User: Which surface of the target does this nanobody cover? The target is the Ssb-like OB fold protein of a Thorarchaeota archaeon.

Target: MSSQSETNVTTIAKLQPTDSYYNIRFVVMDKGDSRIVRIRPSDRKALVCDVTVADETASIRLTLWNDDVDFIETGRAYALTGGRVGLYDESMFLTRGRGGAFRQIDEDLVPCSDPDMSRPFAWKQVRSRKRSERGTPLTGHRTGEMRGYSRRKGF

Starting nanobody: QVQLVESGGGLVQPGGSLRLSCVASGFTVSEYRMNWFRQAPGKEREFVAGVIRRPGRTYYADSVKGRFTVSRDDAKNTVYLQMNSLKPEDTGVYYCKRIGSSYSPDLWGQGTQVTVSS

Predicted starting complex, target first:
Amino acid sequence: MSSQSETNVTTIAKLQPTDSYYNIRFVVMDKGDSRIVRIRPSDRKALVCDVTVADETASIRLTLWNDDVDFIETGRAYALTGGRVGLYDESMFLTRGRGGAFRQIDEDLVPCSDPDMSRPFAWKQVRSRKRSERGTPLTGHRTGEMRGYSRRKGF
Amino acid sequence: QVQLVESGGGLVQPGGSLRLSCVASGFTVSEYRMNWFRQAPGKEREFVAGVIRRPGRTYYADSVKGRFTVSRDDAKNTVYLQMNSLKPEDTGVYYCKRIGSSYSPDLWGQGTQVTVSS
């Protein structure tokens, strides 16, 4: 029996906004302010916080929910098993997902912030085509508000 | 006894430079991931820059990239933060941190104040 789940690590630069599950390792670079949002239709409250995480290949925004917000600390390295990638306004974001798990690791992982895989349209740039980033995109520049957390996004 | 002691903070005008030092005692800095954090009044501590264990590659928060440089002098058991092109938003208490492992706890220094104002 192979240890495929232990060796099946995807680098951040290779993430795609698909229904795939990803095993990822990263350092937490930056942690935004947490805030409480209401989840519809139940109107339950949830704590949410966006962080920037990076591995040796790239960075991506990670959305943390509830107990994960306190568990994930800036400057530490973690492994995420069963992670999911969504799209919001053409920007990728990573989540733990219901079945996923975070684990602190002691690995000498050197984070690299470039490229930023959460930059709008970055998921179309996996092969480094410069011309595909011409000009300002007509949509997707303003992802700012967190109103979408009461519903699933990235379908 | 293990400790980290920061120094080099002070008052500086916008556009100025400062060099912070973090001297470690009781352990070898090159054996740990070492980070710099800062805290503005009323805000949470935020990551600034870090250096991994030997061979000591460095990494930075986006807000300081290109302006700050972290380095390590293994002979002096010291981590440095060179801060250039300082801005008022860089004001805060700067902390050096040893990142713990399964066998070693985190360790914070006492902090050194950096004030950037005209």
């Amino acid at each position: 029996m192979s240890s495929q789940s232990e060796t099946n690590v995807t680098t951040i630069a290779k993430l795609q906004p698909t229904d795939s599950y990803y095993n990822i390792r990263f350092v937490v670079m930056d942690k935004g302010d947490s805030r409480i949002v209401r989840i519809r239709p139940s109107d339950r409250k949830a704590l949410v916080c966006d962080v920037t995480v990076a591995d040796e290949t790239a960075s991506i925004r990670l959305t943390l929910w509830n107990d994960d917000v306190d568990f994930i600390e800036t400057g530490r390295a973690y492994a995420l098993t069963g992670g999911r990638v969504g799209l919001y306004d053409e920007s990728m974001f990573l989540t733990r997902g219901r079945g996923g798990a975070f684990r602190q690791i002691d690995e000498d992982l050197v984070p690299c912030s470039d490229p930023d895989m959460s930059r709008p349209f970055a998921w179309k740039q996996v092969r480094s085509r410069k011309r595909s980033e011409r000009g300002t995109p007509l949509t997707g520049h303003r992802t700012g508000e967190m109103r979408g957390y009461s519903r699933r996004k990235g379908f | 006894q293990v400790q980290l002691v920061e120094s080099g903070g002070g008052l500086v005008q916008p556009g100025g430079s400062l060099r912070l030092s973090c001297v470690a005692s009781g352990f070898t800095v090159s054996e740990y991931r070492m980070n710099w954090f800062r805290q503005a009044p009323g805000k949470e501590r935020e990551f600034v820059a870090g250096v991994i264990r030997r061979p000591g590659r460095t990494y930075y928060a986006d807000s300081v990239k290109g302006r700050f440089t972290v380095s390590r002098d293994d002979a002096k058991n010291t981590v440095y933060l060179q801060m250039n092109s300082l801005k008022p938003e860089d004001t805060g208490v700067y902390y050096c941190k040893r990142i713990g492992s399964s066998y070693s706890p985190d360790l914070w220094g006492q902090g050194t104040q950096v004030t950037v104002s005209s």

Advisor: It covers strand residues such as the target's M29 and R76, along with loops around T74 and from D106 to S113. Numbering is sequential along each chain, without an antibody scheme. All structures and binding effects here come from computation, not measurement.

User: On the binder, N35 in CDR1 grazes the target's G75, Y59 in CDR2 rests on its M29 and P111, and S102 in CDR3 brushes its D106. Does the N35I, Y59A, S102Y variant lose affinity?

Advisor: Yes, a large loss is predicted, with no reliable pose. Removing the Y59 ring may cost hydrophobic packing, but the three swaps cannot be separated.

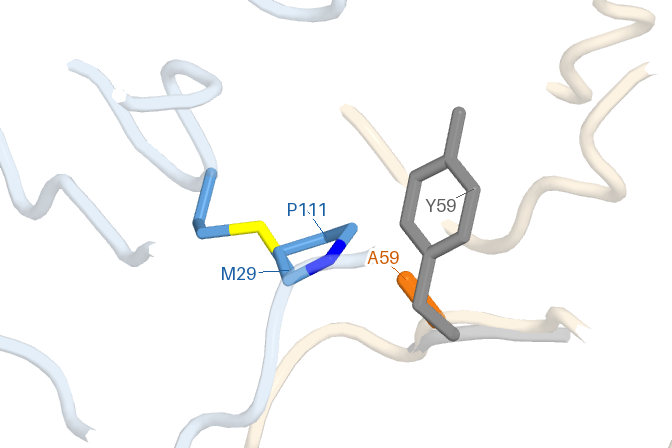
Y59A laid onto the earlier pose near target M29 and P111, with the old side chain gray, the new one orange and target residues blue. Only one of the repeated predictions is pictured each time, with dashes for its possible hydrogen bonds; the text follows the consensus of the predictions, so the two can differ.

User: R57 in CDR2 lies against target V110. Is R57M expected to increase affinity?

Advisor: No, a decrease is expected, and the pose becomes uncertain. Methionine could also pack on valine, so that contact alone doesn't explain it.

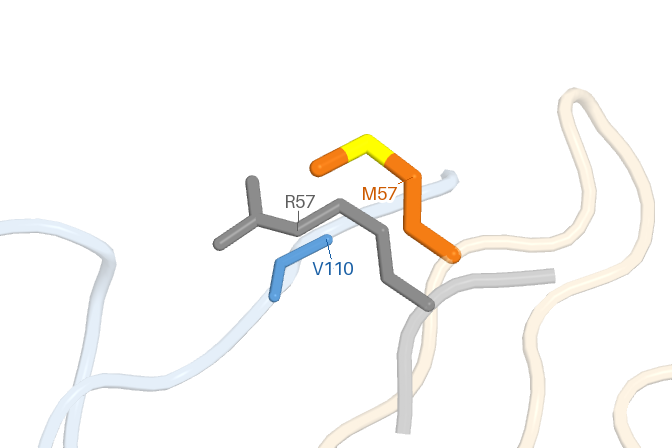
R57M beside target V110.

User: I52 in CDR2 also touches target V110. What consequence do I52M, R57Y and S102H together have for binding?

Advisor: Predicted binding becomes much weaker, without a dependable pose. Reshaping both neighbours of V110 may spoil the fit, though no single swap can be blamed.

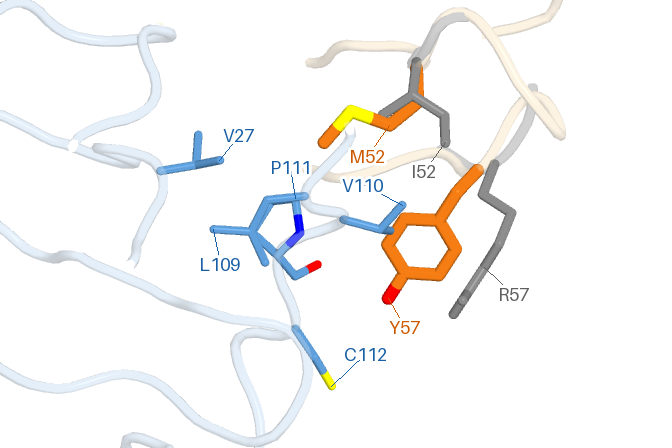
I52M and R57Y laid onto the earlier pose near target V27 and L109 to C112.

User: R53 in CDR2 forms a salt bridge with target D108 and a hydrogen bond to the target's D106 backbone, which S101 in CDR3 lies near. Does the R53K, Y59D, S101R variant lose affinity?

Advisor: Yes, heavily, in the prediction, and no clear pose emerges. Lysine keeps the charge at 53, while aspartate puts a charge against nonpolar M29 and P111. That is a plausible cause, but it isn't isolated.

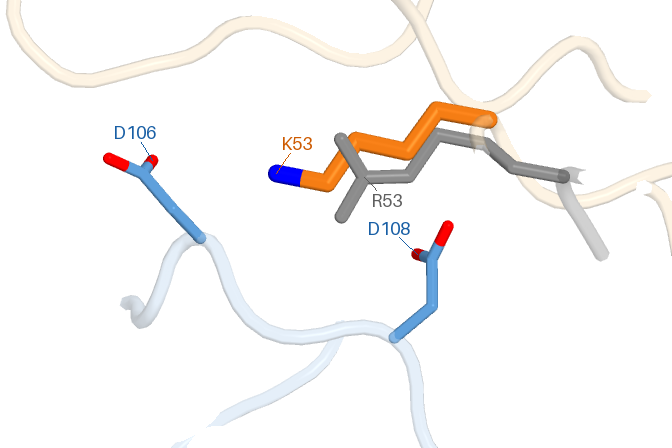
R53K beside target D106 and D108.

User: In CDR3, G100 skims target R76 and Q104, S101 grazes target D106, and Y103 has no stable contact. Are G100S, S101N and Y103S expected to increase affinity?

Advisor: Yes, an increase is expected, and this variant replaces the start as the incumbent. S100 hydrogen-bonds to R76 and Q104, its backbone also reaching Q104. N101 still only grazes, and S103 stays clear. The new hydroxyl is a likely contributor, though the swaps arrive together.

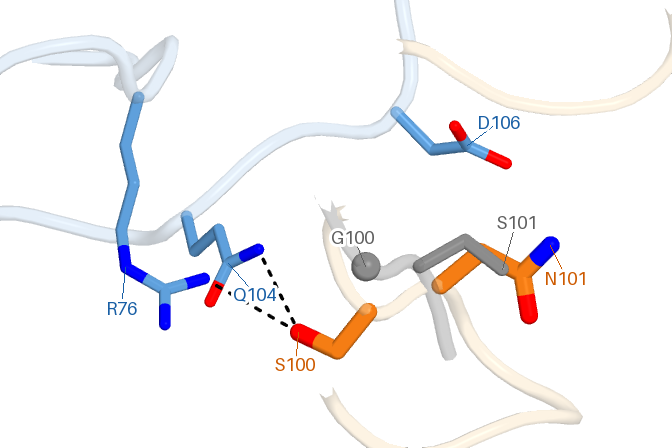
G100S and S101N near target R76, Q104 and D106.

User: The binder's own D106, in CDR3, forms a salt bridge with target R76 but sits near the like-charged E73. What does D106I do to binding?

Advisor: Modelled binding becomes weaker. Isoleucine packs on E73, but the salt bridge goes, as does binder N35's hydrogen bond to G75, and the S100 backbone switches from Q104 to R76. Pairing with R76 seems worth the nearby repulsion.

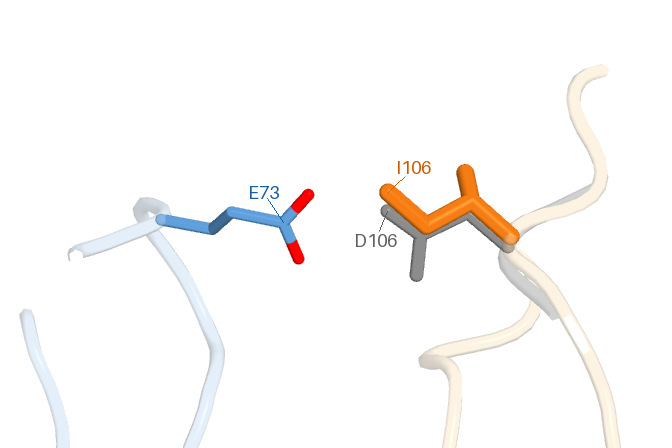
D106I beside target E73, with the old binder laid onto the new pose.

User: R33 in CDR1 hydrogen-bonds to the backbone of target E107 and L109. Does the R33D variant lose affinity?

Advisor: Yes, a steep loss is predicted, leaving no trustworthy pose. Aspartate is short, cannot donate to backbone carbonyls, and is probably repelled by this acidic loop.

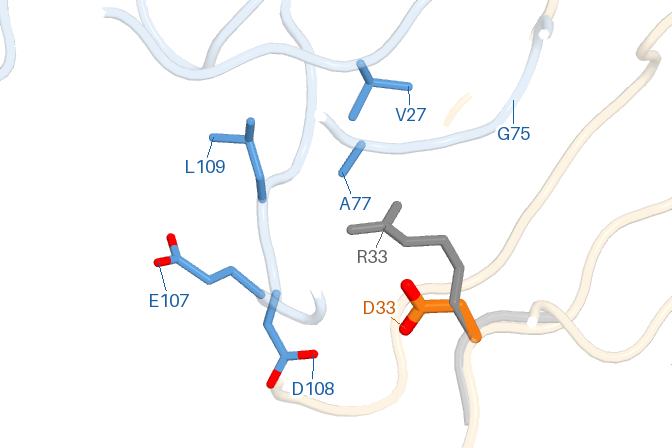
R33D laid onto the earlier pose near target V27, G75, A77 and E107 to L109.

User: In the incumbent, N35 hydrogen-bonds to the backbone of target G75. Is N35S expected to increase affinity?

Advisor: No, a large decrease is expected, and the binder cannot be placed reliably. Serine is polar too, but may be too short to reach that backbone.

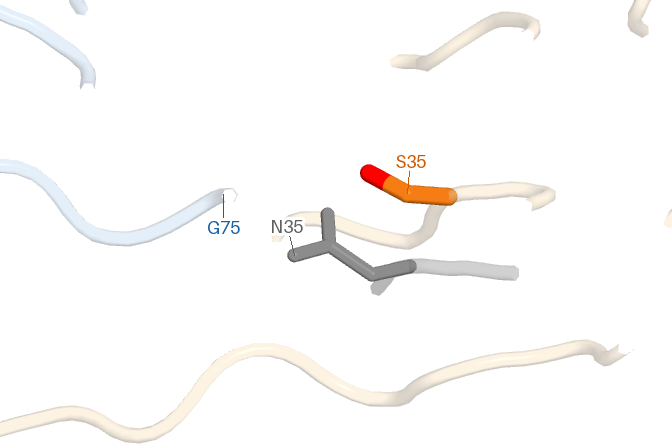
N35S beside target G75.

User: I52 now rests on target D108 and V110. What consequence does I52E have?

Advisor: Binding becomes far weaker in the model, with no settled pose. A carboxylate between an aspartate and a valine probably brings both repulsion and a cost for shedding water.

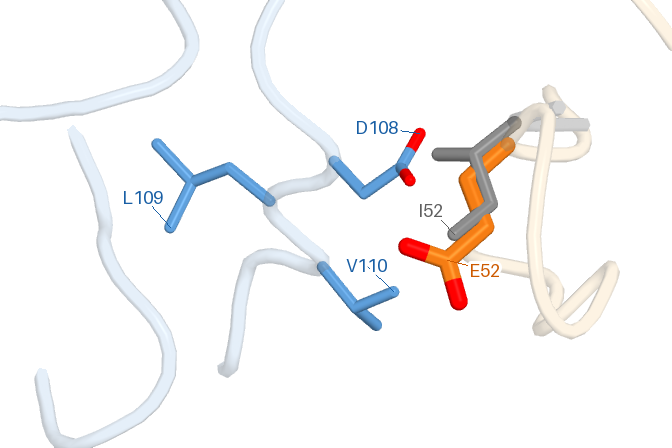
I52E near target D108, L109 and V110.

User: At that same position, does the I52V variant lose affinity?

Advisor: No, it gains predicted affinity and becomes the incumbent. Valine keeps the packing on D108 and V110, and the binder's R53 backbone gains a hydrogen bond to D108. A smaller nonpolar side chain may let CDR2 settle closer.

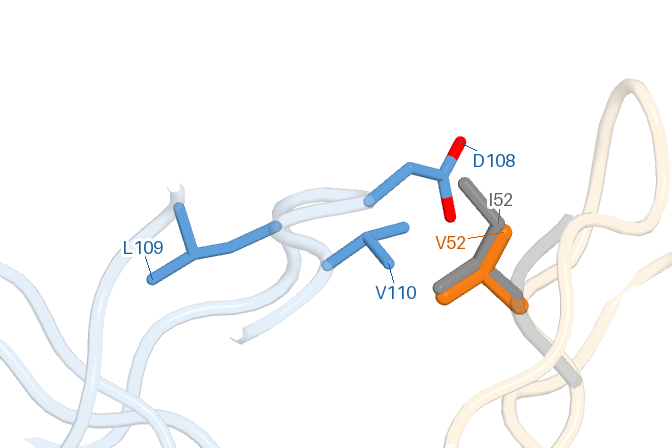
I52V near target D108, L109 and V110.

User: S102 has no lasting target contact at this point. Is S102A expected to increase affinity?

Advisor: No, essentially no change is expected. Alanine makes no steady contact either, so the hydroxyl appears dispensable. The incumbent stays, with its serine.

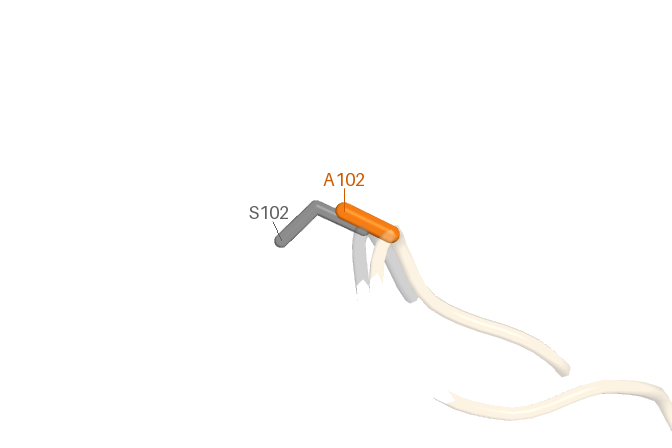
S102A, with no target residue close enough to draw.

User: Y59 packs on target P111 and hydrogen-bonds to the G75 backbone. What follows from Y59P?

Advisor: Predicted binding becomes much weaker, and the pose is unresolved. Proline lacks both the aromatic ring and the hydroxyl, and may also distort the binder's backbone.

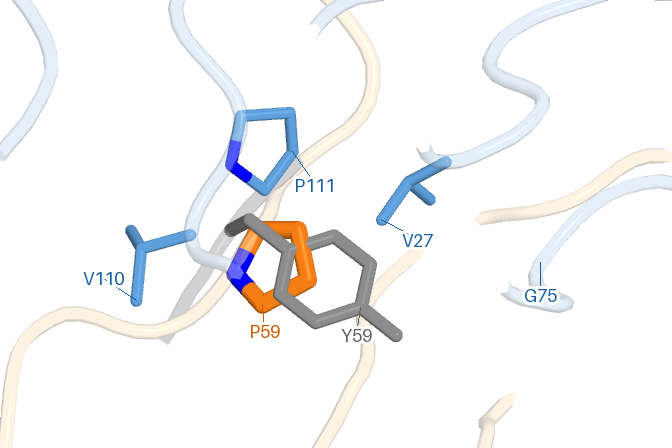
Y59P near target V27, G75, V110 and P111.

User: Returning to R33 and its bonds to the target's E107 and L109 backbone, does the R33F variant lose affinity?

Advisor: Yes, the computed loss is large, with no credible pose. Phenylalanine has bulk without negative charge, yet fares badly like aspartate, suggesting that arginine's hydrogen-bond donors are what matter.

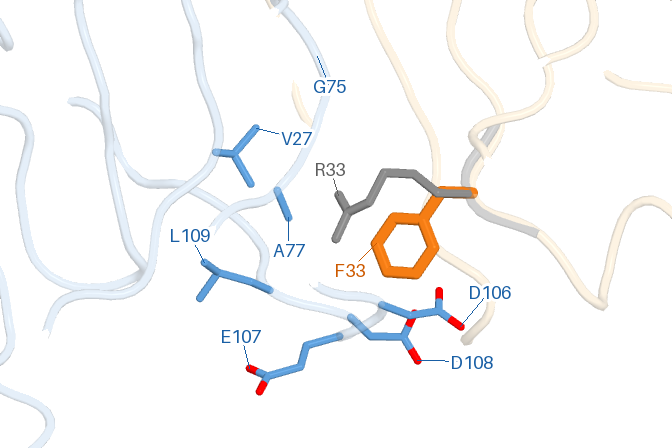
R33F laid onto the earlier pose near target V27, G75, A77 and D106 to L109.

User: E31 in CDR1 makes no steady contact with the target. Is E31S expected to increase affinity?

Advisor: Yes, an increase is expected, making this the incumbent. S31 also stays off the target, though binder Y59 gains packing on M29. The contacts give no direct explanation; less negative charge facing an acidic surface might help.

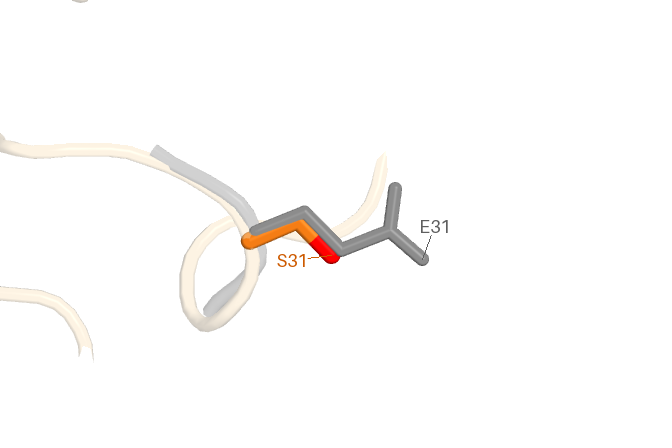
E31S, with no target residue near enough to show.

User: Y59 now touches target V27, M29, P111 and G75, S100 bonds to target R76 and Q104, and binder D106 pairs with R76. How do Y59N, S100P and D106S affect binding?

Advisor: It becomes far weaker in the prediction, and no firm pose results. The ring, the serine's hydrogen bonds and the salt bridge are all removed at once, so their shares are unknown.

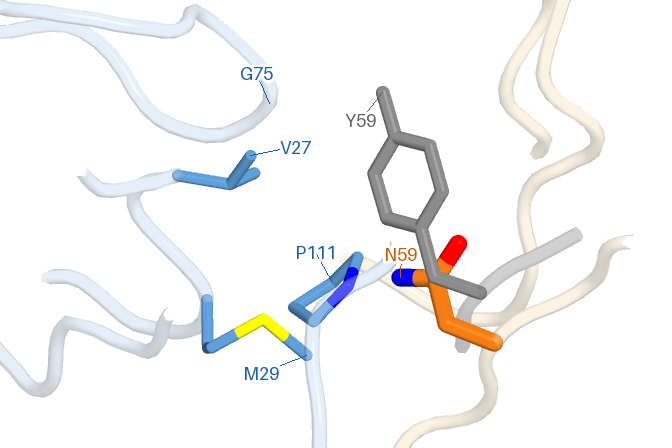
Y59N near target V27, M29, G75 and P111.

User: R53 now forms salt bridges with target D106 and D108, plus hydrogen bonds involving backbone atoms. Does the R53G variant lose affinity?

Advisor: No, it gains predicted affinity and becomes the incumbent. Glycine only brushes D108. Binder F47 gains packing on M29, while V52 leaves V110, Y59 leaves V27 and R54 loses its backbone bond to D108. These contacts don't explain the gain; perhaps glycine relieves strain in CDR2.

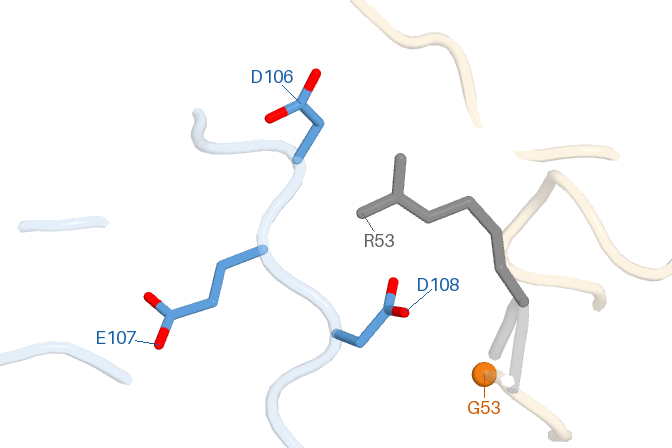
R53G near target D106, E107 and D108.

User: Which design is best overall?

Advisor: That last incumbent, carrying E31S, I52V, R53G, G100S, S101N and Y103S. It is predicted to bind far better than the start, with a confidently modelled interface.

Final nanobody: QVQLVESGGGLVQPGGSLRLSCVASGFTVSSYRMNWFRQAPGKEREFVAGVVGRPGRTYYADSVKGRFTVSRDDAKNTVYLQMNSLKPEDTGVYYCKRISNSSSPDLWGQGTQVTVSS

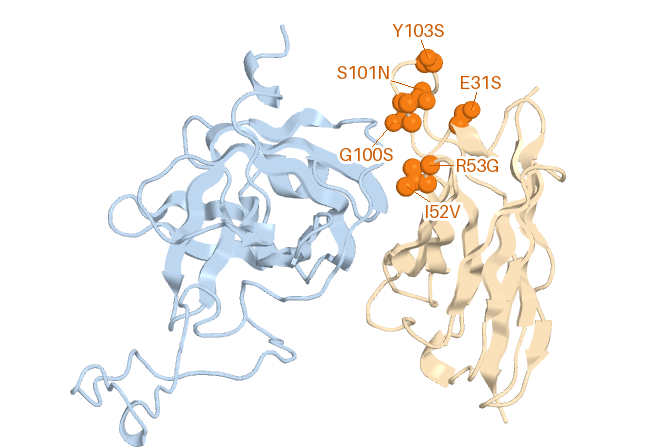
The final complex, target pale blue and binder pale orange, with side chains that differ from the start as orange spheres.

User: What does this target want from a binder?

Advisor: The predictions favor donors that reach its backbone: arginine at binder position 33 for E107 and L109, and asparagine at 35 for G75. They favor aspartate at 106 opposite target R76 and, less certainly, serine at 100 for R76 and Q104.

In CDR2, the preference is for a small nonpolar residue at 52, arginine at 57 against target V110, and tyrosine at 59 over V110 and P111. Framework F37 and F47 cover target T74, M29 and G75, though neither is varied. Glycine at 53 and serine at 31 are favored over the original charged residues, so even a salt bridge can be expendable.

The predictions argue against acids at 33 or 52, an aromatic ring at 33, shortening N35, methionine at 57, proline at 59, and trading the binder's D106 for a hydrophobic side chain.